A phenylalanine on a strand, with two tyrosines and a glutamate nearby, marks the site on this target, a cyclophilin-like domain-containing protein from Lactobacillaceae. The binder is a helical miniprotein of 92 residues. Every structure and every effect on binding described here is computed, and none is measured.

Target sequence: MKKISIEVQGKLYLAELEESKVSNEIQEQLPLNLKLNRSGSNEYYNSLPKSIKATANGTSHVQPGYIYYFAGSNAFSLNFADLNISPYSVIEIGRIVDSSLIEVLINGPETIDIKITLL

Starting binder: SEERKYKRLKSIYGYMLFIADAMMPLLFKHGDTEFYNKLKEKRNKLHNAKTVKELKKYAKELEKMMEKVKKRLKDEYGDDEDVKQHLKNIEN

Modelled complex:
Amino acid sequence: MKKISIEVQGKLYLAELEESKVSNEIQEQLPLNLKLNRSGSNEYYNSLPKSIKATANGTSHVQPGYIYYFAGSNAFSLNFADLNISPYSVIEIGRIVDSSLIEVLINGPETIDIKITLL
Amino acid sequence: SEERKYKRLKSIYGYMLFIADAMMPLLFKHGDTEFYNKLKEKRNKLHNAKTVKELKKYAKELEKMMEKVKKRLKDEYGDDEDVKQHLKNIEN
């Protein structure tokens, strides 16, 4: 696991990214500033600036506090709810370590600006 | 409950909207306004659906339109590297 910070609303939260081919390509794009849109009842989401060439097996069972990649739109996602999204799937790339961020996401606005930095 | 089912389907169909939203810039880049407008119309109907019945109906309509757009992108703009990448992404 690689330690990262996620800055939201001026505060830093600890998270981790996996050491996988997909996650490593995302890490090569850090630091990132993203405007994430709240979607459904479960996530904040937006596309990455550069394509990911690697693939991996995904999951249709998303869990709160996990960080996902959706290949169908080249997207980075912070998930805050438990949901089965079949027939769609996402690739796990990490998790939120500071659980107070999960509460921020649950109660958050339609859009948030985040900054993602390798520690 | 019907409310819980609505929320679940809206979250699931959000992924379909994400794919459609990735297609629209590709059509726009190539000036394909006819397919851009048709895709946007179906995408917006699903996004604005208010009932489970509407979600299911409009998801089927958007899925059919997206198959047409996928074929259009492959047939007309298949040499574009962004189109190639998108088509690869949705195969898996």

Each trial mutates the best binder so far, called the working design, and is compared with it.

Binder N89, on helix 4, touches target A71 and hydrogen bonds to its backbone. What does N89->L do? Predicted binding is weaker. Leucine still touches A71 but cannot form the bond, which probably explains the loss.

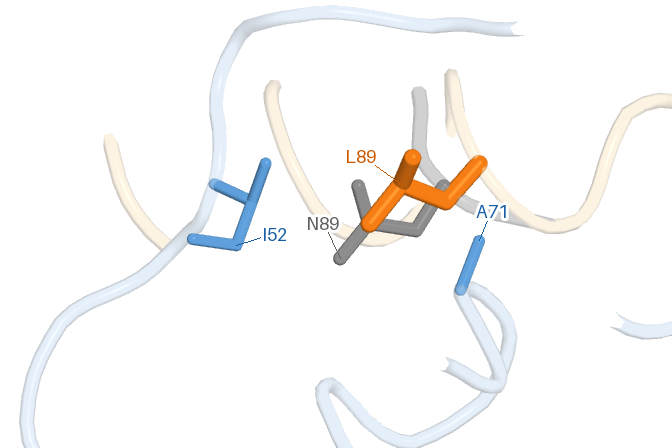
N89->L near target I52 and A71, with the old side chain gray, the new one orange and target residues blue. Only one of the repeated predictions is pictured each time, with dashes for its possible hydrogen bonds; the discussion ignores those that don't recur across predictions.

On helix 1, binder S11 hydrogen bonds to the backbone of target S41, while F18 rests against target S39, E43, Y45 and F70. How does S11->I/F18->L fare? The calculation disfavors it. I11 trades the bond for contact with target L83, and L18 keeps only Y45 and F70. Binder Y15 also loses its bond to target N42 and its packing against E43, and binder A22 leaves target S73. Either mutation could be responsible.

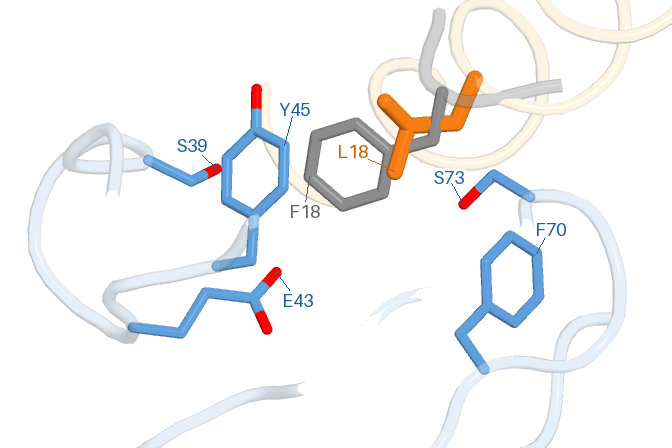
F18->L with target S39, E43, Y45, F70 and S73.

What about Q85->H/N89->Q, where the old helix 4 residues touch target S51 and bond to A71, respectively? The predicted effect is negative. Both contacts survive, but the hydrogen bond does not. Glutamine may be too long to place its amide as asparagine does, though histidine could share the blame.

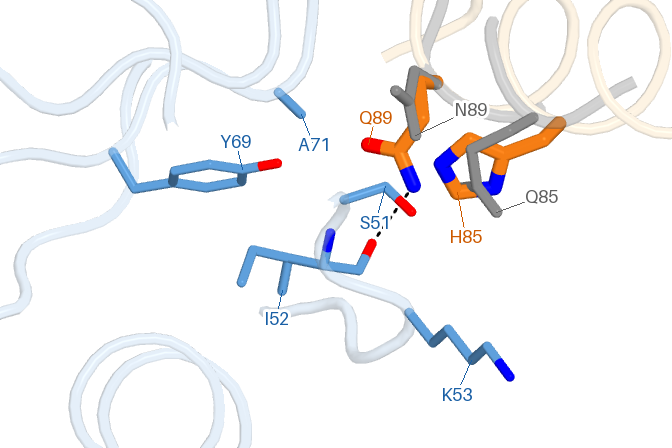
Q85->H/N89->Q near target S51, I52 and A71.

Binder Y15, on helix 1, bonds to target N42 and E43 and nestles among E43, F70, I85 and Y88. What follows from Y15->W? The binder is much less likely to bind, by the model, which cannot place it reliably. Tryptophan is bulkier and lacks the hydroxyl, so it presumably suits neither the space nor the polar partners.

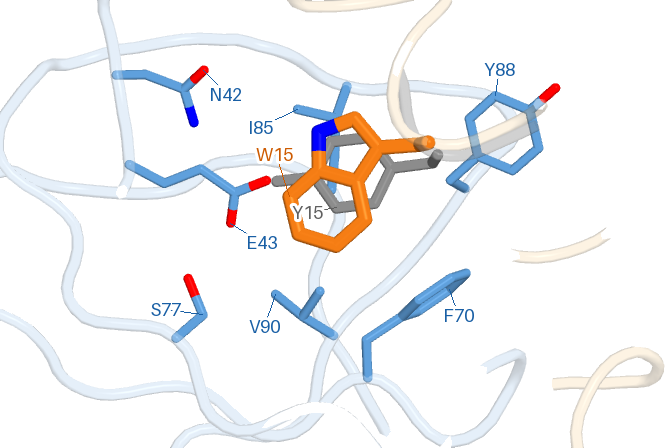
Y15->W among target N42, E43, F70, I85 and Y88.

Binder F28, on helix 1, has no lasting contact with the target. What is the effect of F28->D? It is predicted to stabilize the complex greatly, and D28 joins the working design. Aspartate makes no lasting contact either, so the interface contacts leave the gain unexplained.

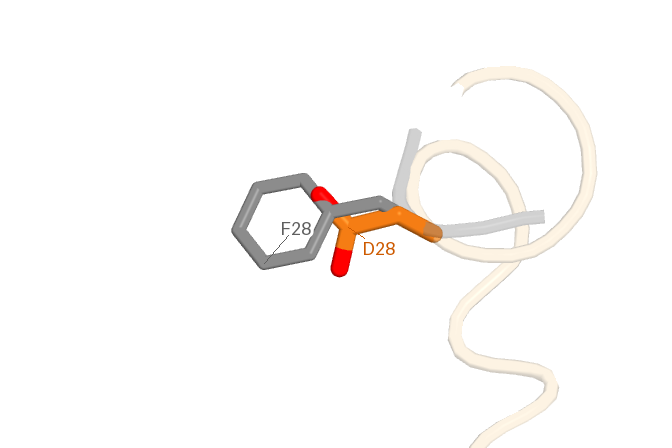
F28->D, with no target residue close enough to draw.

Binder I12, on helix 1, leans against target I85 and Y88. How does I12->T compare? Predicted binding is much weaker. Threonine reaches the same residues, but probably pays for bringing a hydroxyl into a hydrophobic patch.

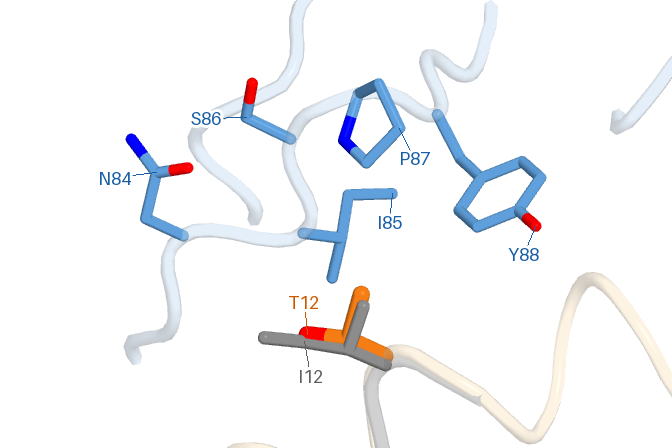
I12->T beside target I85 and Y88.

What happens with R8->K, where the helix 1 arginine grazes target L83 and N84? The prediction is essentially unchanged, and R8 stays. Lysine keeps both the charge and the faint contacts.

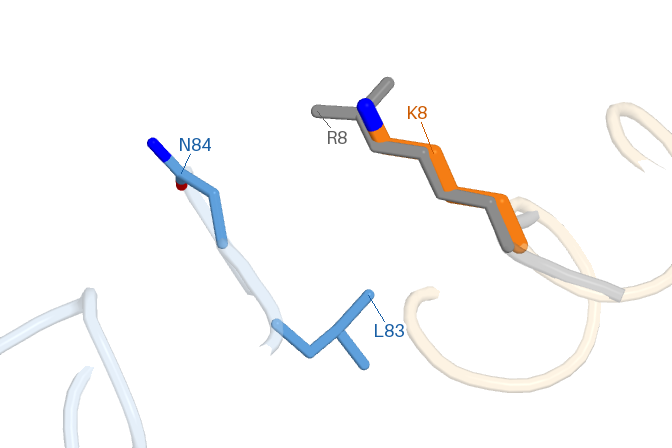
R8->K beside target L83 and N84.

On helix 4, binder Q85 now only brushes target S51 and I52, and I90 brushes G72. What does Q85->L/I90->T bring? The calculation favors the pair, and both are carried forward. L85 remains marginal, while T90 settles against G72. That closer fit may help, but neither mutation is tested alone.

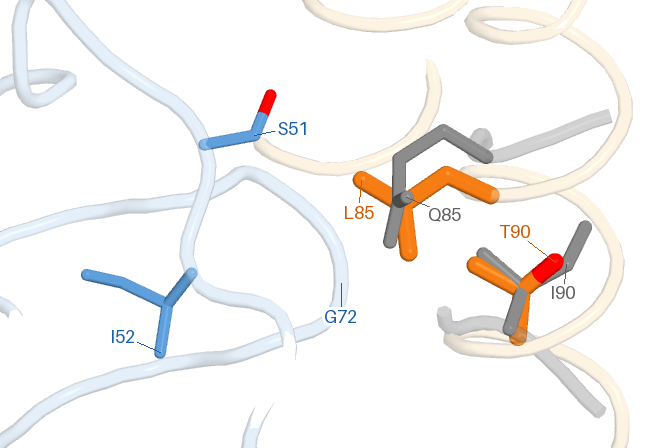
Q85->L/I90->T near target S51, I52 and G72.

Binder K7, on helix 1, skims target S41. Does K7->L change anything? The predicted effect is neutral, so K7 remains. Leucine touches S41 just as lightly, suggesting that the charge matters little here.

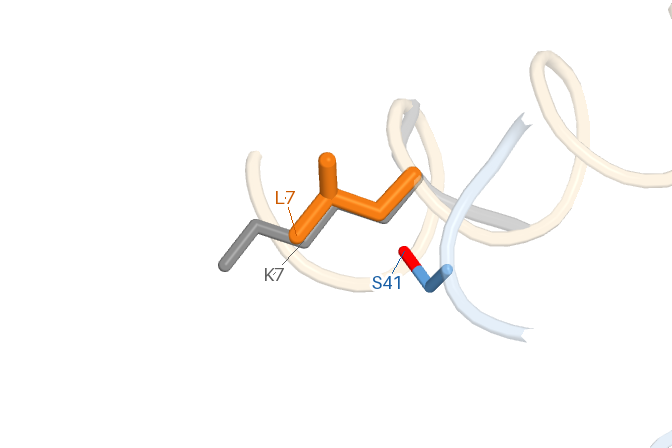
K7->L beside target S41.

How does I12->K play out, given isoleucine's contacts with target I85 and Y88? It is predicted to destabilize the complex severely. Lysine keeps I85 and bonds to the backbone of target S86, but loses Y88. The new bond apparently cannot replace hydrophobic packing.

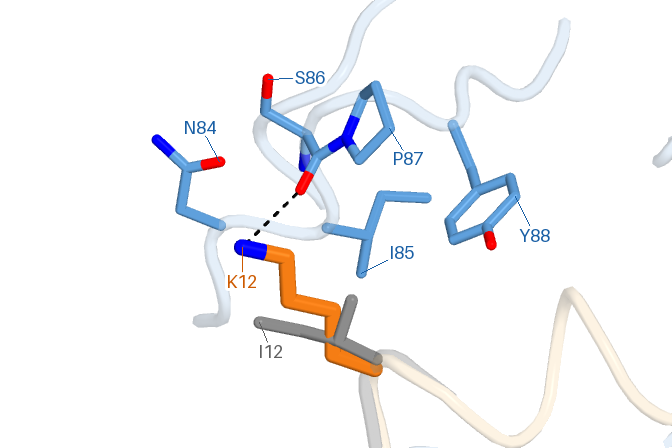
I12->K with target I85, S86 and Y88.

Binder I19, on helix 1, lies against target F70, G72 and Y88. What comes of I19->Q? The calculation strongly disfavors it. Glutamine retains F70 and G72 but lets go of Y88, and its amide is probably a poor match for this aromatic surface.

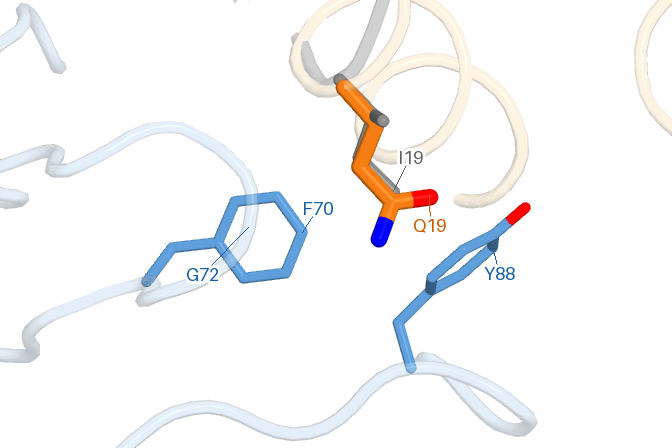
I19->Q with target F70, G72 and Y88.

Binder Y15 and I19 both touch target F70 and Y88, and Y15 also bonds to N42 and E43. What does Y15->G/I19->L do? Binding becomes far less likely, by the model, and no dependable binding position emerges. Removing the tyrosine side chain is the likeliest cause, though leucine's share is unknown.

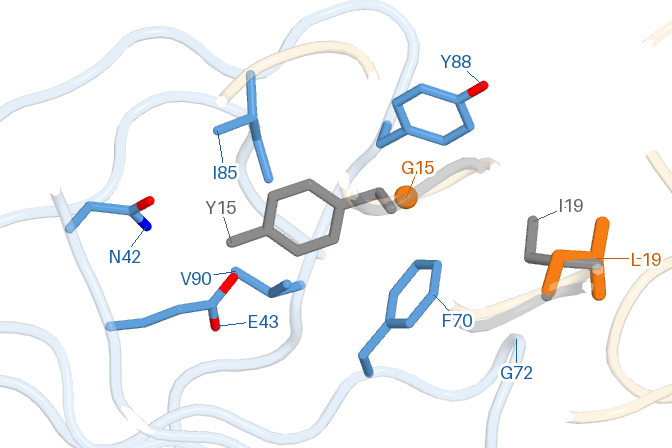
Y15->G/I19->L laid onto the earlier design's pose, near target N42, E43, F70 and Y88.

With binder S11 bonded to the target's S41 backbone and its helix neighbor M16 grazing target Y88, how does S11->V/M16->R fare? The predicted effect is sharply negative. R16 gains a bond to Y88, but V11 exchanges its bond for contact with target L83. Binder Y15 again loses its N42 bond and E43 packing, and F18 loses target S39. The resemblance to the S11->I variant points toward position 11, without proving it.

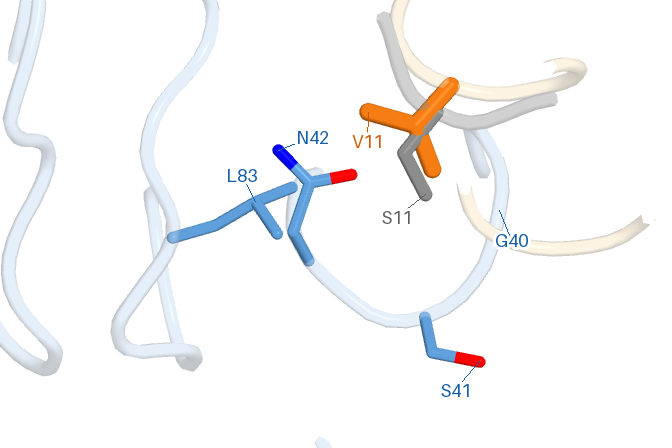
S11->V with target G40, S41, N42 and L83.

Binder R8 lightly touches target L83, and N92, at the chain's end, has no regular partner. What about R8->K/N92->Q? Predicted binding holds about level, and neither mutation is kept. Lysine sits more firmly against L83 while Q92 stays free, so these positions seem peripheral.

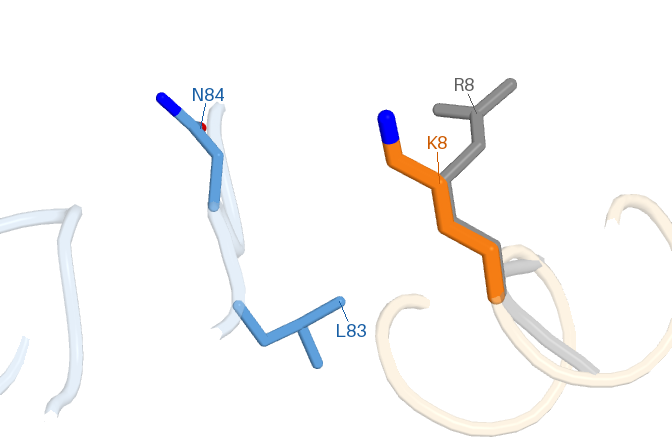
R8->K near target L83 and N84.

What does I12->V do where isoleucine meets target I85 and Y88? The calculation is indifferent, and I12 stays. Valine keeps both contacts. Since it is about the size of threonine, the earlier loss with threonine probably reflects polarity.

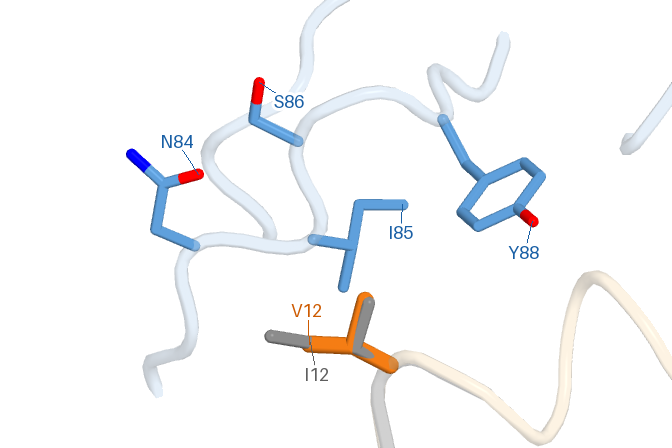
I12->V beside target I85 and Y88.

Binder F18 covers target S39, E43, Y45 and F70. How does F18->Q compare? Predicted binding is stronger, and Q18 enters the working design. Glutamine keeps Y45 and F70, adds contact with S73, and hydrogen bonds to E43 and S73. Those bonds seem to outweigh the losses, which include binder Y15's bond to E43 and binder A22's contact with S73.

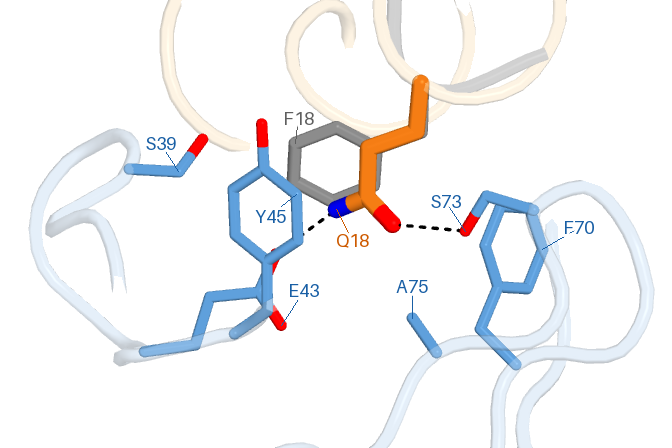
F18->Q among target S39, E43, Y45, F70 and S73.

What results when S11->H replaces the serine bonded to target S41? The mutation is predicted to destabilize the complex greatly. Histidine bonds to target S39 instead and touches N42, E43 and L83. Binder Y15 regains its E43 bond but loses its N42 bond and E43 packing, while binder Q18 loses its bond to E43. Like isoleucine and valine, this larger residue appears to disrupt the surrounding network.

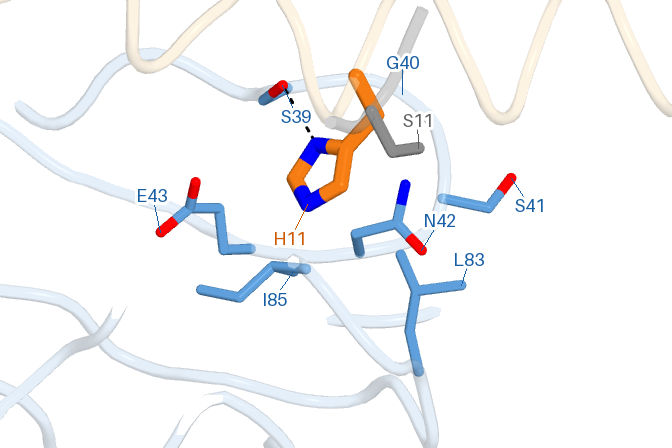
S11->H with target S39, S41, N42, E43 and L83.

Binder Q18 bonds to target E43 and S73 and touches Y45 and F70. What does Q18->L do? Predicted binding is far weaker. Leucine keeps only the two aromatic contacts, although binder Y15 recovers its bond to E43. It probably offers neither glutamine's hydrogen bonds nor phenylalanine's broad coverage.

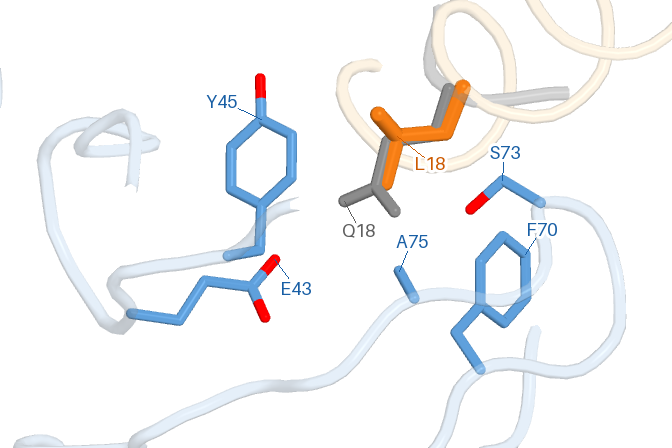
Q18->L with target E43, Y45, F70 and S73.

The best design overall carries F18->Q/F28->D/Q85->L/I90->T. The calculation strongly favors it over the start and models its interface confidently.

Final binder: SEERKYKRLKSIYGYMLQIADAMMPLLDKHGDTEFYNKLKEKRNKLHNAKTVKELKKYAKELEKMMEKVKKRLKDEYGDDEDVKLHLKNTEN

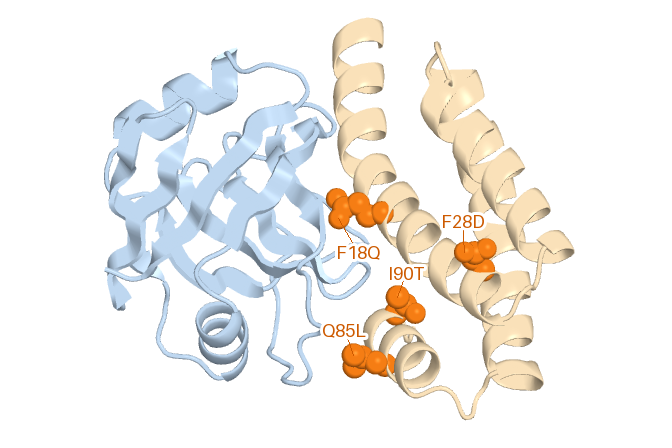
The final complex, with the target pale blue, the binder pale orange and side chains that differ from the start as orange spheres.

The predictions favor an interface carried by one face of binder helix 1. Position 11 suits a small serine that bonds to the target's S41 backbone. Position 15 suits tyrosine, bonding to target N42 amid E43, F70, I85 and Y88. Position 18 does best with glutamine, which bonds to target E43 and S73 while touching Y45 and F70. Hydrophobic side chains are preferred toward target Y88: isoleucine or valine at 12, and isoleucine at 19.

On helix 4, asparagine is favored at 89 beside target A71, although its hydrogen bond is absent from the final model. L85 and T90 are favored as a pair, and D28 helps for reasons the contacts do not reveal. The calculations argue against larger residues at 11, tryptophan or glycine at 15, leucine at 18, and polar or charged side chains on the hydrophobic patch beneath 12 and 19.